# A nanobody against a helical face of the A-factor receptor protein

A lone tryptophan, set among methionines and charged side chains, marks the helical site examined here on the A-factor receptor protein from Nocardiaceae. All structures and binding effects described are model predictions, not experimental findings.

Target sequence: MQERAESTRQAVLVGAASSFDKFGYGTASLSTIIANAGVSKGAMYFHFSSKEDLAQAVIEAQMALATAATVTIIESTPKAIDALILITKELARQLQTDPIARGGMRLTLESTTAQNPNAQSFDDWIGMIAKLTERARTEGDIVDDVDTAALARMIVASFTGVQTVSEMLTGRADLQLRMTEMWHLLLPSIAPRRRLARIRAVADAPLIDWNDR

Starting nanobody (VHH): EVQLVESGGGLVQPGGSLRLSCAASGFTVSNYAMAWFRQAPGKEREGVSGISISDGSTYYADSVKGRFTISSDNAKNTVYLQMNSLRPEDTAVYYCARTYIIKAFGELYPFTIYWGKGTLVTVSS

A model of the two together, with the target as the first chain:
Amino acid sequence: MQERAESTRQAVLVGAASSFDKFGYGTASLSTIIANAGVSKGAMYFHFSSKEDLAQAVIEAQMALATAATVTIIESTPKAIDALILITKELARQLQTDPIARGGMRLTLESTTAQNPNAQSFDDWIGMIAKLTERARTEGDIVDDVDTAALARMIVASFTGVQTVSEMLTGRADLQLRMTEMWHLLLPSIAPRRRLARIRAVADAPLIDWNDR
Amino acid sequence: EVQLVESGGGLVQPGGSLRLSCAASGFTVSNYAMAWFRQAPGKEREGVSGISISDGSTYYADSVKGRFTISSDNAKNTVYLQMNSLRPEDTAVYYCARTYIIKAFGELYPFTIYWGKGTLVTVSS
């Protein structure tokens, strides 16, 4: 009973995320979401009271997916610059493979008002990346004269732009290549020359599904 | 389904007190870090206070230290914000949030996953 109800709730979330990804919030319909989830209208309303509640749940599920992987990467990766690179590759992998990640990203990007609670997610990511880059500078993997607050904002903006353009041009088929390309262009300007080859190798490393670890 | 419902807001005079409540459902509040945020008109949302339920650690923004106290009642699955010595600059919508705190490299990295709908606090004479 409890396991079946949670499985149904998950099916609704996945169907909703797929519809929000494909159509956006305003255009996605509850009838399409119900059809994609393979559940009855009654079962959908048992778990969610409105399209707004469903969109919020998708955003929250995406954040849970991303933060769980981030914890795993940080706990298993001793150097902060390595963790930072691996986090961006994992978030890109989630966008390529998980409709909740795609739907949550689409909904977050559509949030445009100054009083939008979803803007906090960008502030949270910028804050974490700023601390990781500060740590990386202390560890000697980023040169001392780099403005780490500015670098954090640039990394978040670059990731967002790279994934958006990759989605529009190739359906994210080339996303890992473009993420590696982003790091190859950025790293020479921030990393010490003697450490550059090692740090670039992190960007070239094979993908691991960090949520399965 | 995870839900956070704030209550206890209202109009209060400067120097007064309010106690905000955040009733949680769909999870046990003691398994997460819980936080209060606020957003004044025309301002960005800011963190006010947080509590890590696992070890009892609390956090307070400098602007509220000594005046506000966060606590939890795990039996009621509820988090509280006791606000004393209120000032006009405390006027804001207050949001309860489930905050995931990543601890690594000697730092804390807060991530806010679930939000309540907020409760308005107005401090005015």
């Amino acid at each position: 009973m409890q396991e079946r109800a949670e499985s149904t709730r998950q099916a609704v979330l996945v169907g909703a995320a797929s519809s929000f990804d494909k159509f956006g919030y305003g255009t996605a319909s509850l009838s399409t979401i119900i059809a994609n989830a393979g559940v009855s209208k009654g079962a959908m309303y048992f778990h969610f009271s409105s399209k707004e509640d469903l969109a919020q749940a998708v955003i929250e599920a995406q954040m849970a997916l991303a933060t769980a992987a981030t914890v795993t990467i940080i706990e298993s990766t001793p150097k902060a610059i390595d963790a930072l690179i691996l986090i961006t590759k994992e978030l890109a992998r989630q966008l390529q493979t998980d409709p909740i990640a795609r739907g949550g990203m689409r909904l977050t990007l559509e949030s445009t008002t100054a009083q939008n609670p979803n803007a906090q997610s960008f502030d949270d990511w910028i804050g974490m990346i700023a601390k990781l880059t500060e740590r990386a500078r202390t560890e000697g993997d980023i040169v001392d004269d780099v403005d780490t607050a500015a670098l954090a904002r640039m990394i978040v903006a670059s990731f967002t732009g790279v994934q958006t353009v990759s989605e529009m041009l190739t359906g994210r088929a080339d996303l890992q290549l473009r993420m590696t390309e982003m790091w190859h262009l950025l790293l020479p300007s921030i990393a010490p020359r003697r450490r550059l080859a090692r740090i670039r190798a992190v960007a070239d490393a094979p993908l691991i599904d960090w949520n399965d670890r | 389904e995870v839900q956070l419902v704030e209550s206890g807001g209202g109009l209060v005079q400067p120097g007064g007190s309010l106690r905000l409540s955040c009733a949680a459902s769909g999870f046990t509040v003691s398994n997460y870090a819980m936080a209060w945020f606020r957003q004044a008109p025309g301002k960005e949302r800011e963190g006010v206070s947080g509590i890590s339920i696992s070890d009892g650690s609390t956090y307070y923004a400098d602007s509220v230290k000594g005046r506000f106290t966060i606590s939890s009642d795990n039996a009621k699955n509820t988090v509280y914000l006791q606000m004393n010595s209120l000032r006009p600059e405390d006027t804001a919508v207050y949001y309860c949030a489930r905050t995931y705190i990543i601890k690594a490299f000697g730092e804390l990295y807060p991530f806010t996953i679930y939000w309540g709908k907020g409760t308005l606090v107005t401090v005015s004479s």

Numbering is sequential along each chain and follows no antibody scheme. The starting binder meets the target mainly through CDR3, with its F111 against that tryptophan, target W125. Each trial is made from and compared with the parent sequence, meaning the best design so far.

## CDR3 over the hydrophobic centre and its charged rim

Trial 1 makes the change Y100F, and the variant is predicted to bind about as well as the parent sequence. Binder Y100 only grazes target T67, whereas F100 rests against E60, M63, A64 and T67. The broader contact brings no clear benefit here, and the change is not kept.

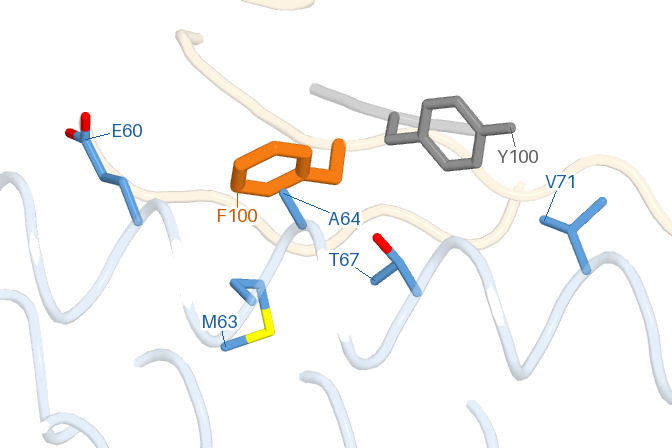
Y100F near target E60, M63, A64 and T67, with the old side chain gray, the new one orange and target residues blue. Here and below, any dashes link polar atoms that lie close in one sampled model; some don't hold up in repeat predictions, and the text doesn't count them.

In trial 2, the F111A and T112G variant underperforms the parent sequence in modelled binding. Binder F111 ordinarily lies against target M63, T67, D124, W125 and M128, while T112 makes a backbone hydrogen bond to D124. The variant cannot be placed reliably. Loss of the ring and a looser backbone are both plausible causes, which this trial cannot separate.

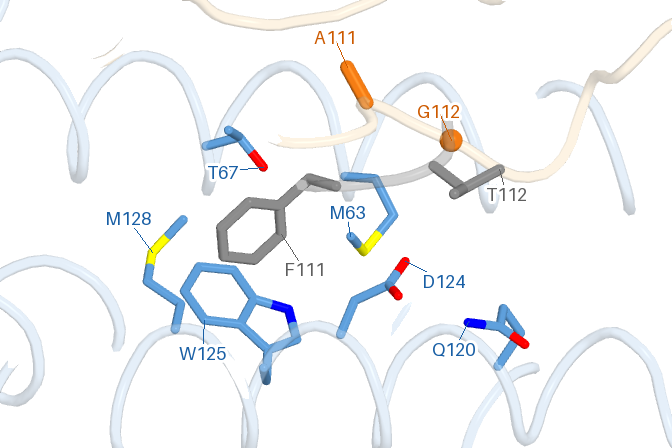
F111A and T112G with target M63, T67, D124, W125 and M128.

With F111E and T112D in trial 3, the binder is expected to engage the target less readily. No dependable arrangement emerges. The changes probably bring acidic groups to a largely nonpolar patch, where they would be costly to bury and could repel target D124.

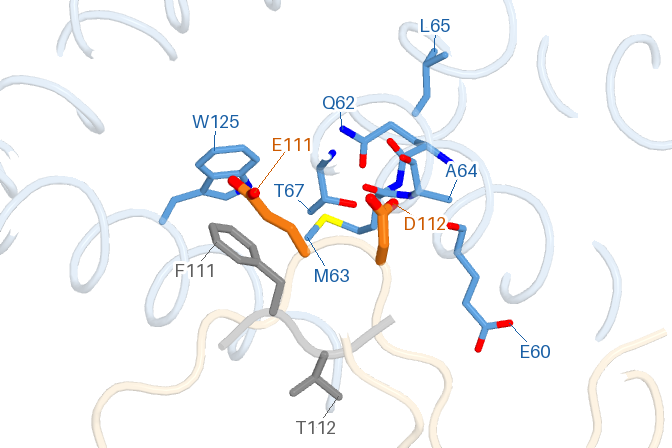
F111E and T112D laid onto the parent's pose, near target E60, M63, T67 and W125.

Trial 4 introduces E107K, and predicted binding is worse than that of the parent sequence. Binder E107 lies along target K131 and forms a salt bridge with it. The variant's position is uncertain, but reversing the charge would be expected to turn that attraction into repulsion.

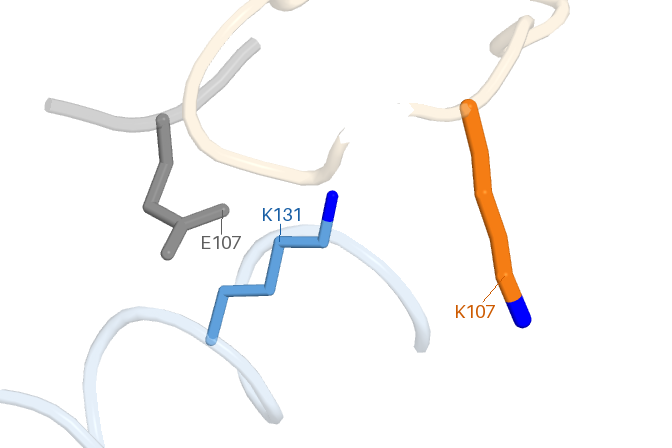
E107K laid onto the parent's pose, beside target K131.

The F111V variant of trial 5 falls short of the parent sequence in computed binding. Its contacts cannot be assigned with confidence. Valine is hydrophobic, but probably too short to span the surface that the ring covers between target M63 and M128.

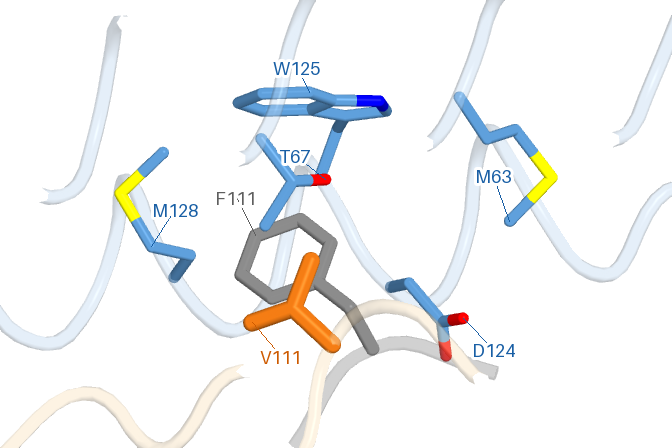
F111V among target M63, T67, D124, W125 and M128.

Carrying F111Y in trial 6, the nanobody is predicted to bind less readily. The ring survives, yet the model finds no convincing placement. One inference is that the space beside target M63 and W125 accommodates an added hydroxyl poorly. The starting design remains the parent sequence.

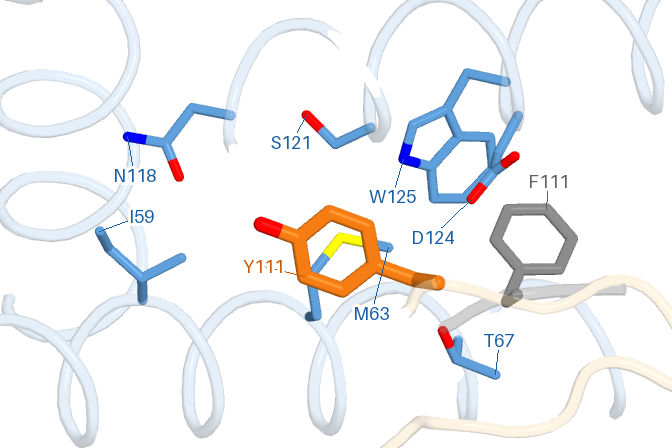
F111Y with target I59, M63, S121, D124 and W125.

## CDR3 along the target helices

Trial 7 tests F105Y, which is modelled to bind better than the parent sequence and is carried forward. Binder F105 contacts target I74, A80, L132 and R135. Y105 keeps all but A80, and binder I113 gains a contact with target M63. A polar ring tip may suit the neighbourhood of R135, although no new hydrogen bond appears to explain the gain.

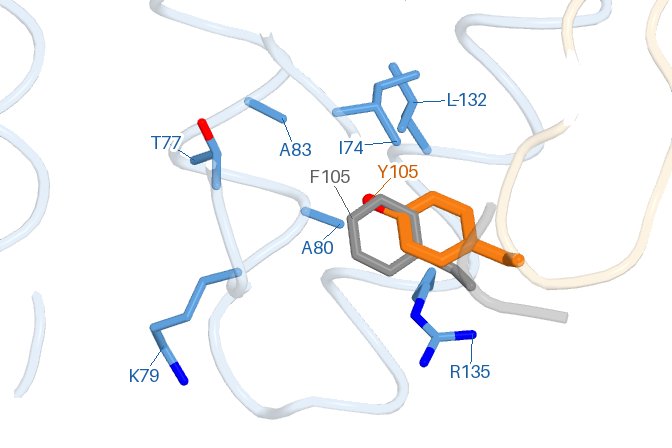
F105Y with target I74, A80, L132 and R135.

In trial 8, the P110G variant trails the parent sequence by a wide margin in predicted binding. Binder P110 merely brushes target D124, so direct contact explains little, and the variant has no reliable bound position. Exchanging the most constrained residue for the most flexible may unsettle the loop next to binder F111.

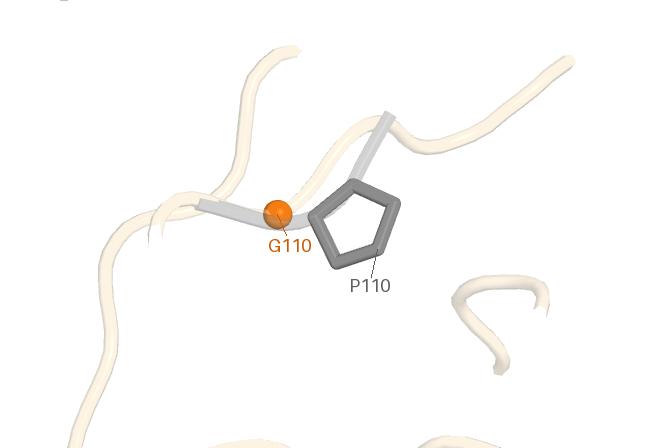
P110G, with no target residue close enough to be drawn.

With Y109F and P110Q in trial 9, the nanobody is expected to bind much as before. F109 keeps the tyrosine's contacts with target M128 and K131 and adds I74 and L132, while Q110 finds no lasting partner. The binder shifts, bringing its Y100 to target T67, I102 to E75 and Y105 to K79. In exchange, binder I102 leaves T70, A104 leaves I74, and T112 loses its hydrogen bond to D124. Gains and losses may cancel, and neither change is kept.

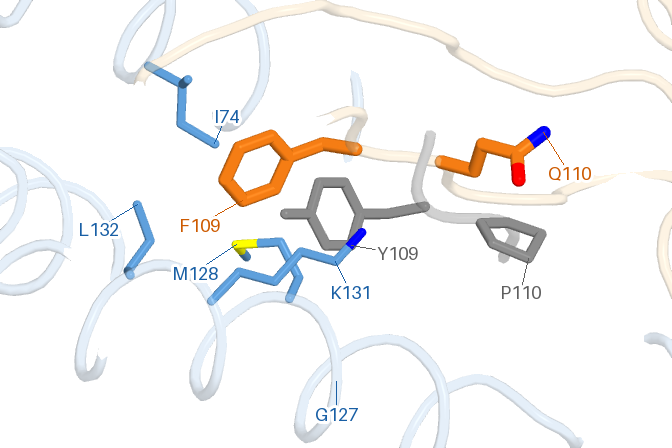
Y109F and P110Q with target I74, M128, K131 and L132.

Trial 10 combines Y100F and P110L, giving better predicted binding than the parent sequence. In this parent, binder Y100 touches target E60 and A64 and hydrogen bonds to E60. F100 instead settles against M63, A64 and T67, a less polar surface suited to a bare ring. L110, like proline, only skims target D124. Y100F was neutral in an earlier background and P110L is untested alone, so the credit belongs to the pair, and both are carried forward.

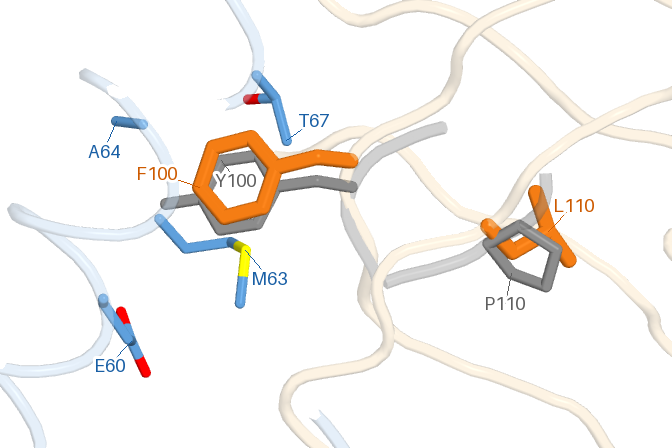
Y100F and P110L with target E60, M63, A64 and T67.

## The loop beside target D124 and E60

The L110G variant of trial 11 greatly underperforms the parent sequence in modelled binding. Leucine and glycine both make only marginal contact with target D124, so the contacts do not account for the loss. As with P110G, excess backbone freedom is a reasonable explanation.

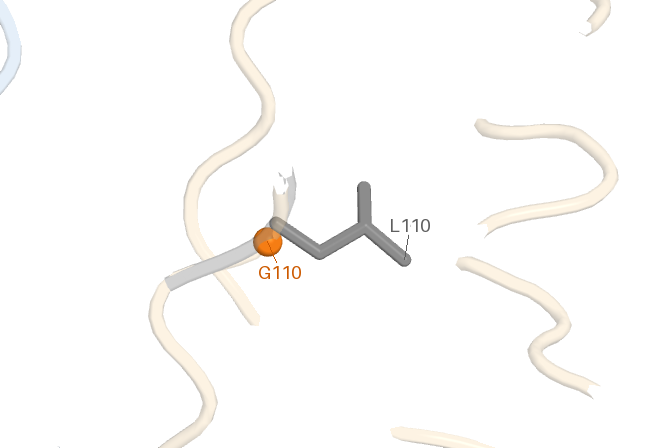
L110G, with no target residue within drawing distance.

Given I113F in trial 12, the nanobody is predicted to bind less readily. Binder F113 preserves the isoleucine's contacts with target E60 and M63 and adds a backbone hydrogen bond to Q56. These contacts leave the decline unexplained, though the larger ring may fit less comfortably than a branched aliphatic chain.

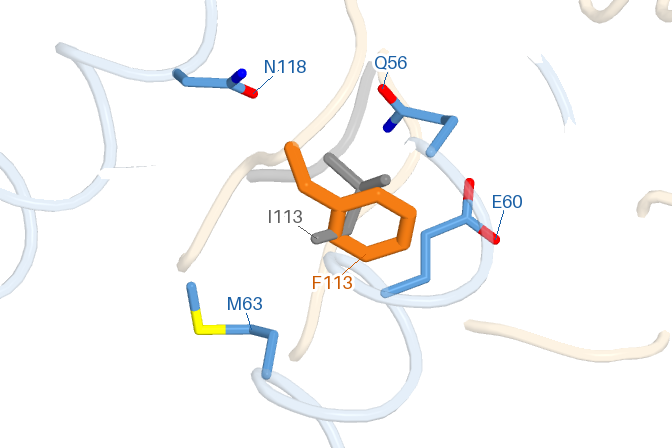
I113F with target Q56, E60, M63 and N118.

Trial 13 makes the change T112N, and computed binding is weaker than for the parent sequence. The backbone hydrogen bond to target D124 disappears, leaving N112 in faint contact with M63 and D124. The binder also moves: its F100 loses target M63, and its I102 trades T67 and T70 for I74. Threonine's branched side chain may help hold the loop in register.

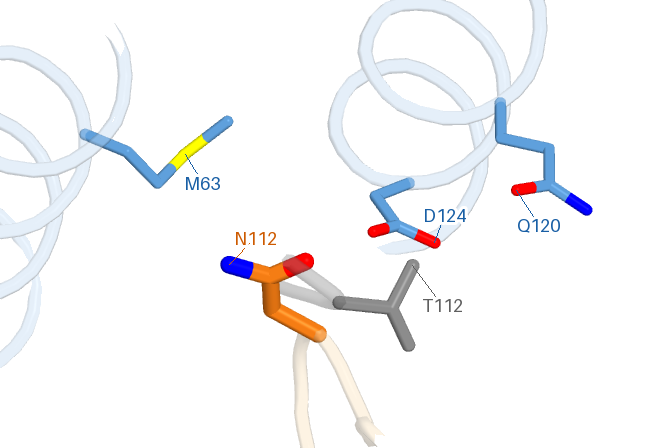
T112N with target M63, Q120 and D124.

In trial 14, the L110G and T112S variant falls far behind the parent sequence in predicted binding. Binder S112 retains the backbone hydrogen bond to target D124, and position 110 still just grazes that residue. L110G alone produces a large loss, so serine need not be responsible.

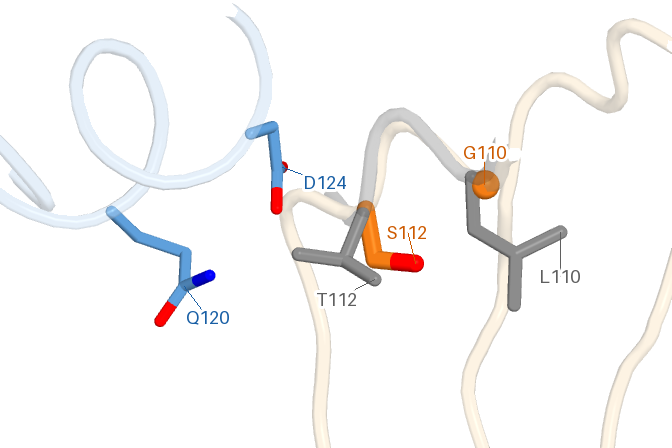
L110G and T112S with target Q120 and D124.

## The helix bearing target M128 and K131

With E107N in trial 15, the nanobody is expected to bind far less readily. Neutral asparagine cannot reproduce the glutamate's salt bridge to target K131, and no trustworthy complex emerges. Together with E107K, this suggests that avoiding repulsion is not enough, and that glutamate's charge, perhaps also its reach, matters.

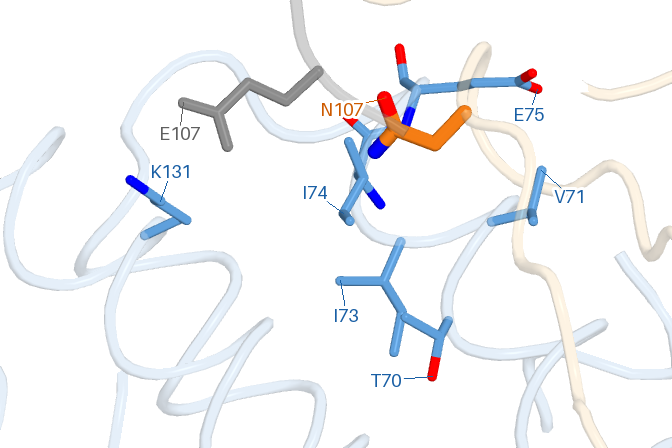
E107N laid onto the parent's pose, near target T70, I74, E75 and K131.

Trial 16 tests Y109F alone, and the variant is predicted to bind better than the parent sequence. Both rings lie against target M128 and K131, so the contacts offer no explanation. Removing the hydroxyl may make the ring easier to bury against methionine and the lysine's hydrocarbon stem. The change is carried forward.

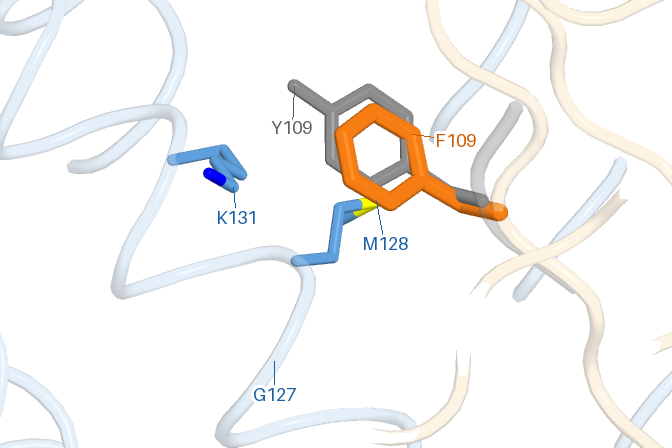
Y109F with target G127, M128 and K131.

Trial 17 applies L110G and T112S to this new parent sequence, and the variant underperforms it in modelled binding. The light touch of position 110 on target D124 and the hydrogen bond from position 112 both persist, and binder F109 gains target G127. The loss is smaller than in trial 14 but again fits a cost of flexibility. Neither change is kept.

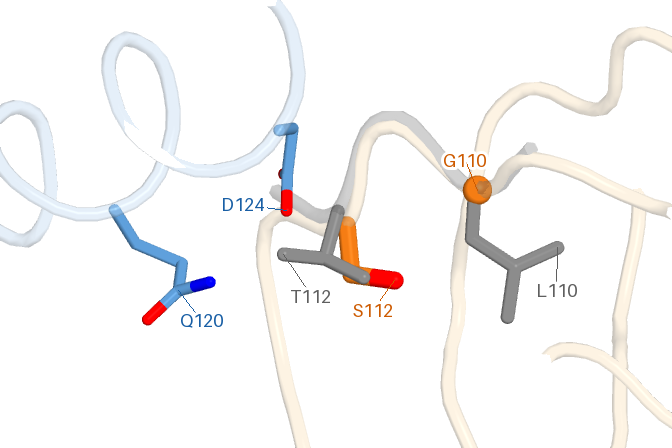
L110G and T112S beside target Q120 and D124.

## The whole interface

The best design comes from trial 16 and carries Y100F, F105Y, Y109F and P110L. It is predicted to bind far better than the starting nanobody, with moderate confidence in the modelled interface.

Final sequence: EVQLVESGGGLVQPGGSLRLSCAASGFTVSNYAMAWFRQAPGKEREGVSGISISDGSTYYADSVKGRFTISSDNAKNTVYLQMNSLRPEDTAVYYCARTFIIKAYGELFLFTIYWGKGTLVTVSS

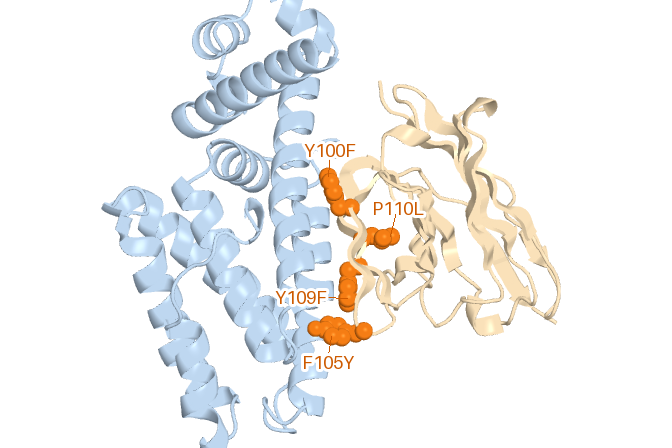
The final complex, with the target pale blue, the binder pale orange and side chains that differ from the start as orange spheres.

The predictions favor a CDR3 that covers the target's nonpolar helical surface with rings and answers the charges at its edge. Binder position 111, over target M63, W125 and M128, prefers phenylalanine to valine or tyrosine. Position 107 prefers glutamate opposite K131. Hydroxyl preference is local: tyrosine is favored at 105 near R135, and phenylalanine at 109 against M128. Phenylalanine also fits at 100, though its benefit appears only together with L110.

The models further favor keeping binder T112, with its backbone bond to target D124, and I113 beside E60 and M63. Binder I102 and A104 extend the nonpolar contact, R98 pairs with target E60, and framework R45 and W115 meet target Q120, but none of these positions is varied. The changes to avoid, on these predictions, are shrinking or adding polarity to F111, removing or reversing the charge at 107, asparagine at 112, phenylalanine at 113, and glycine at 110, even though that position scarcely meets the target.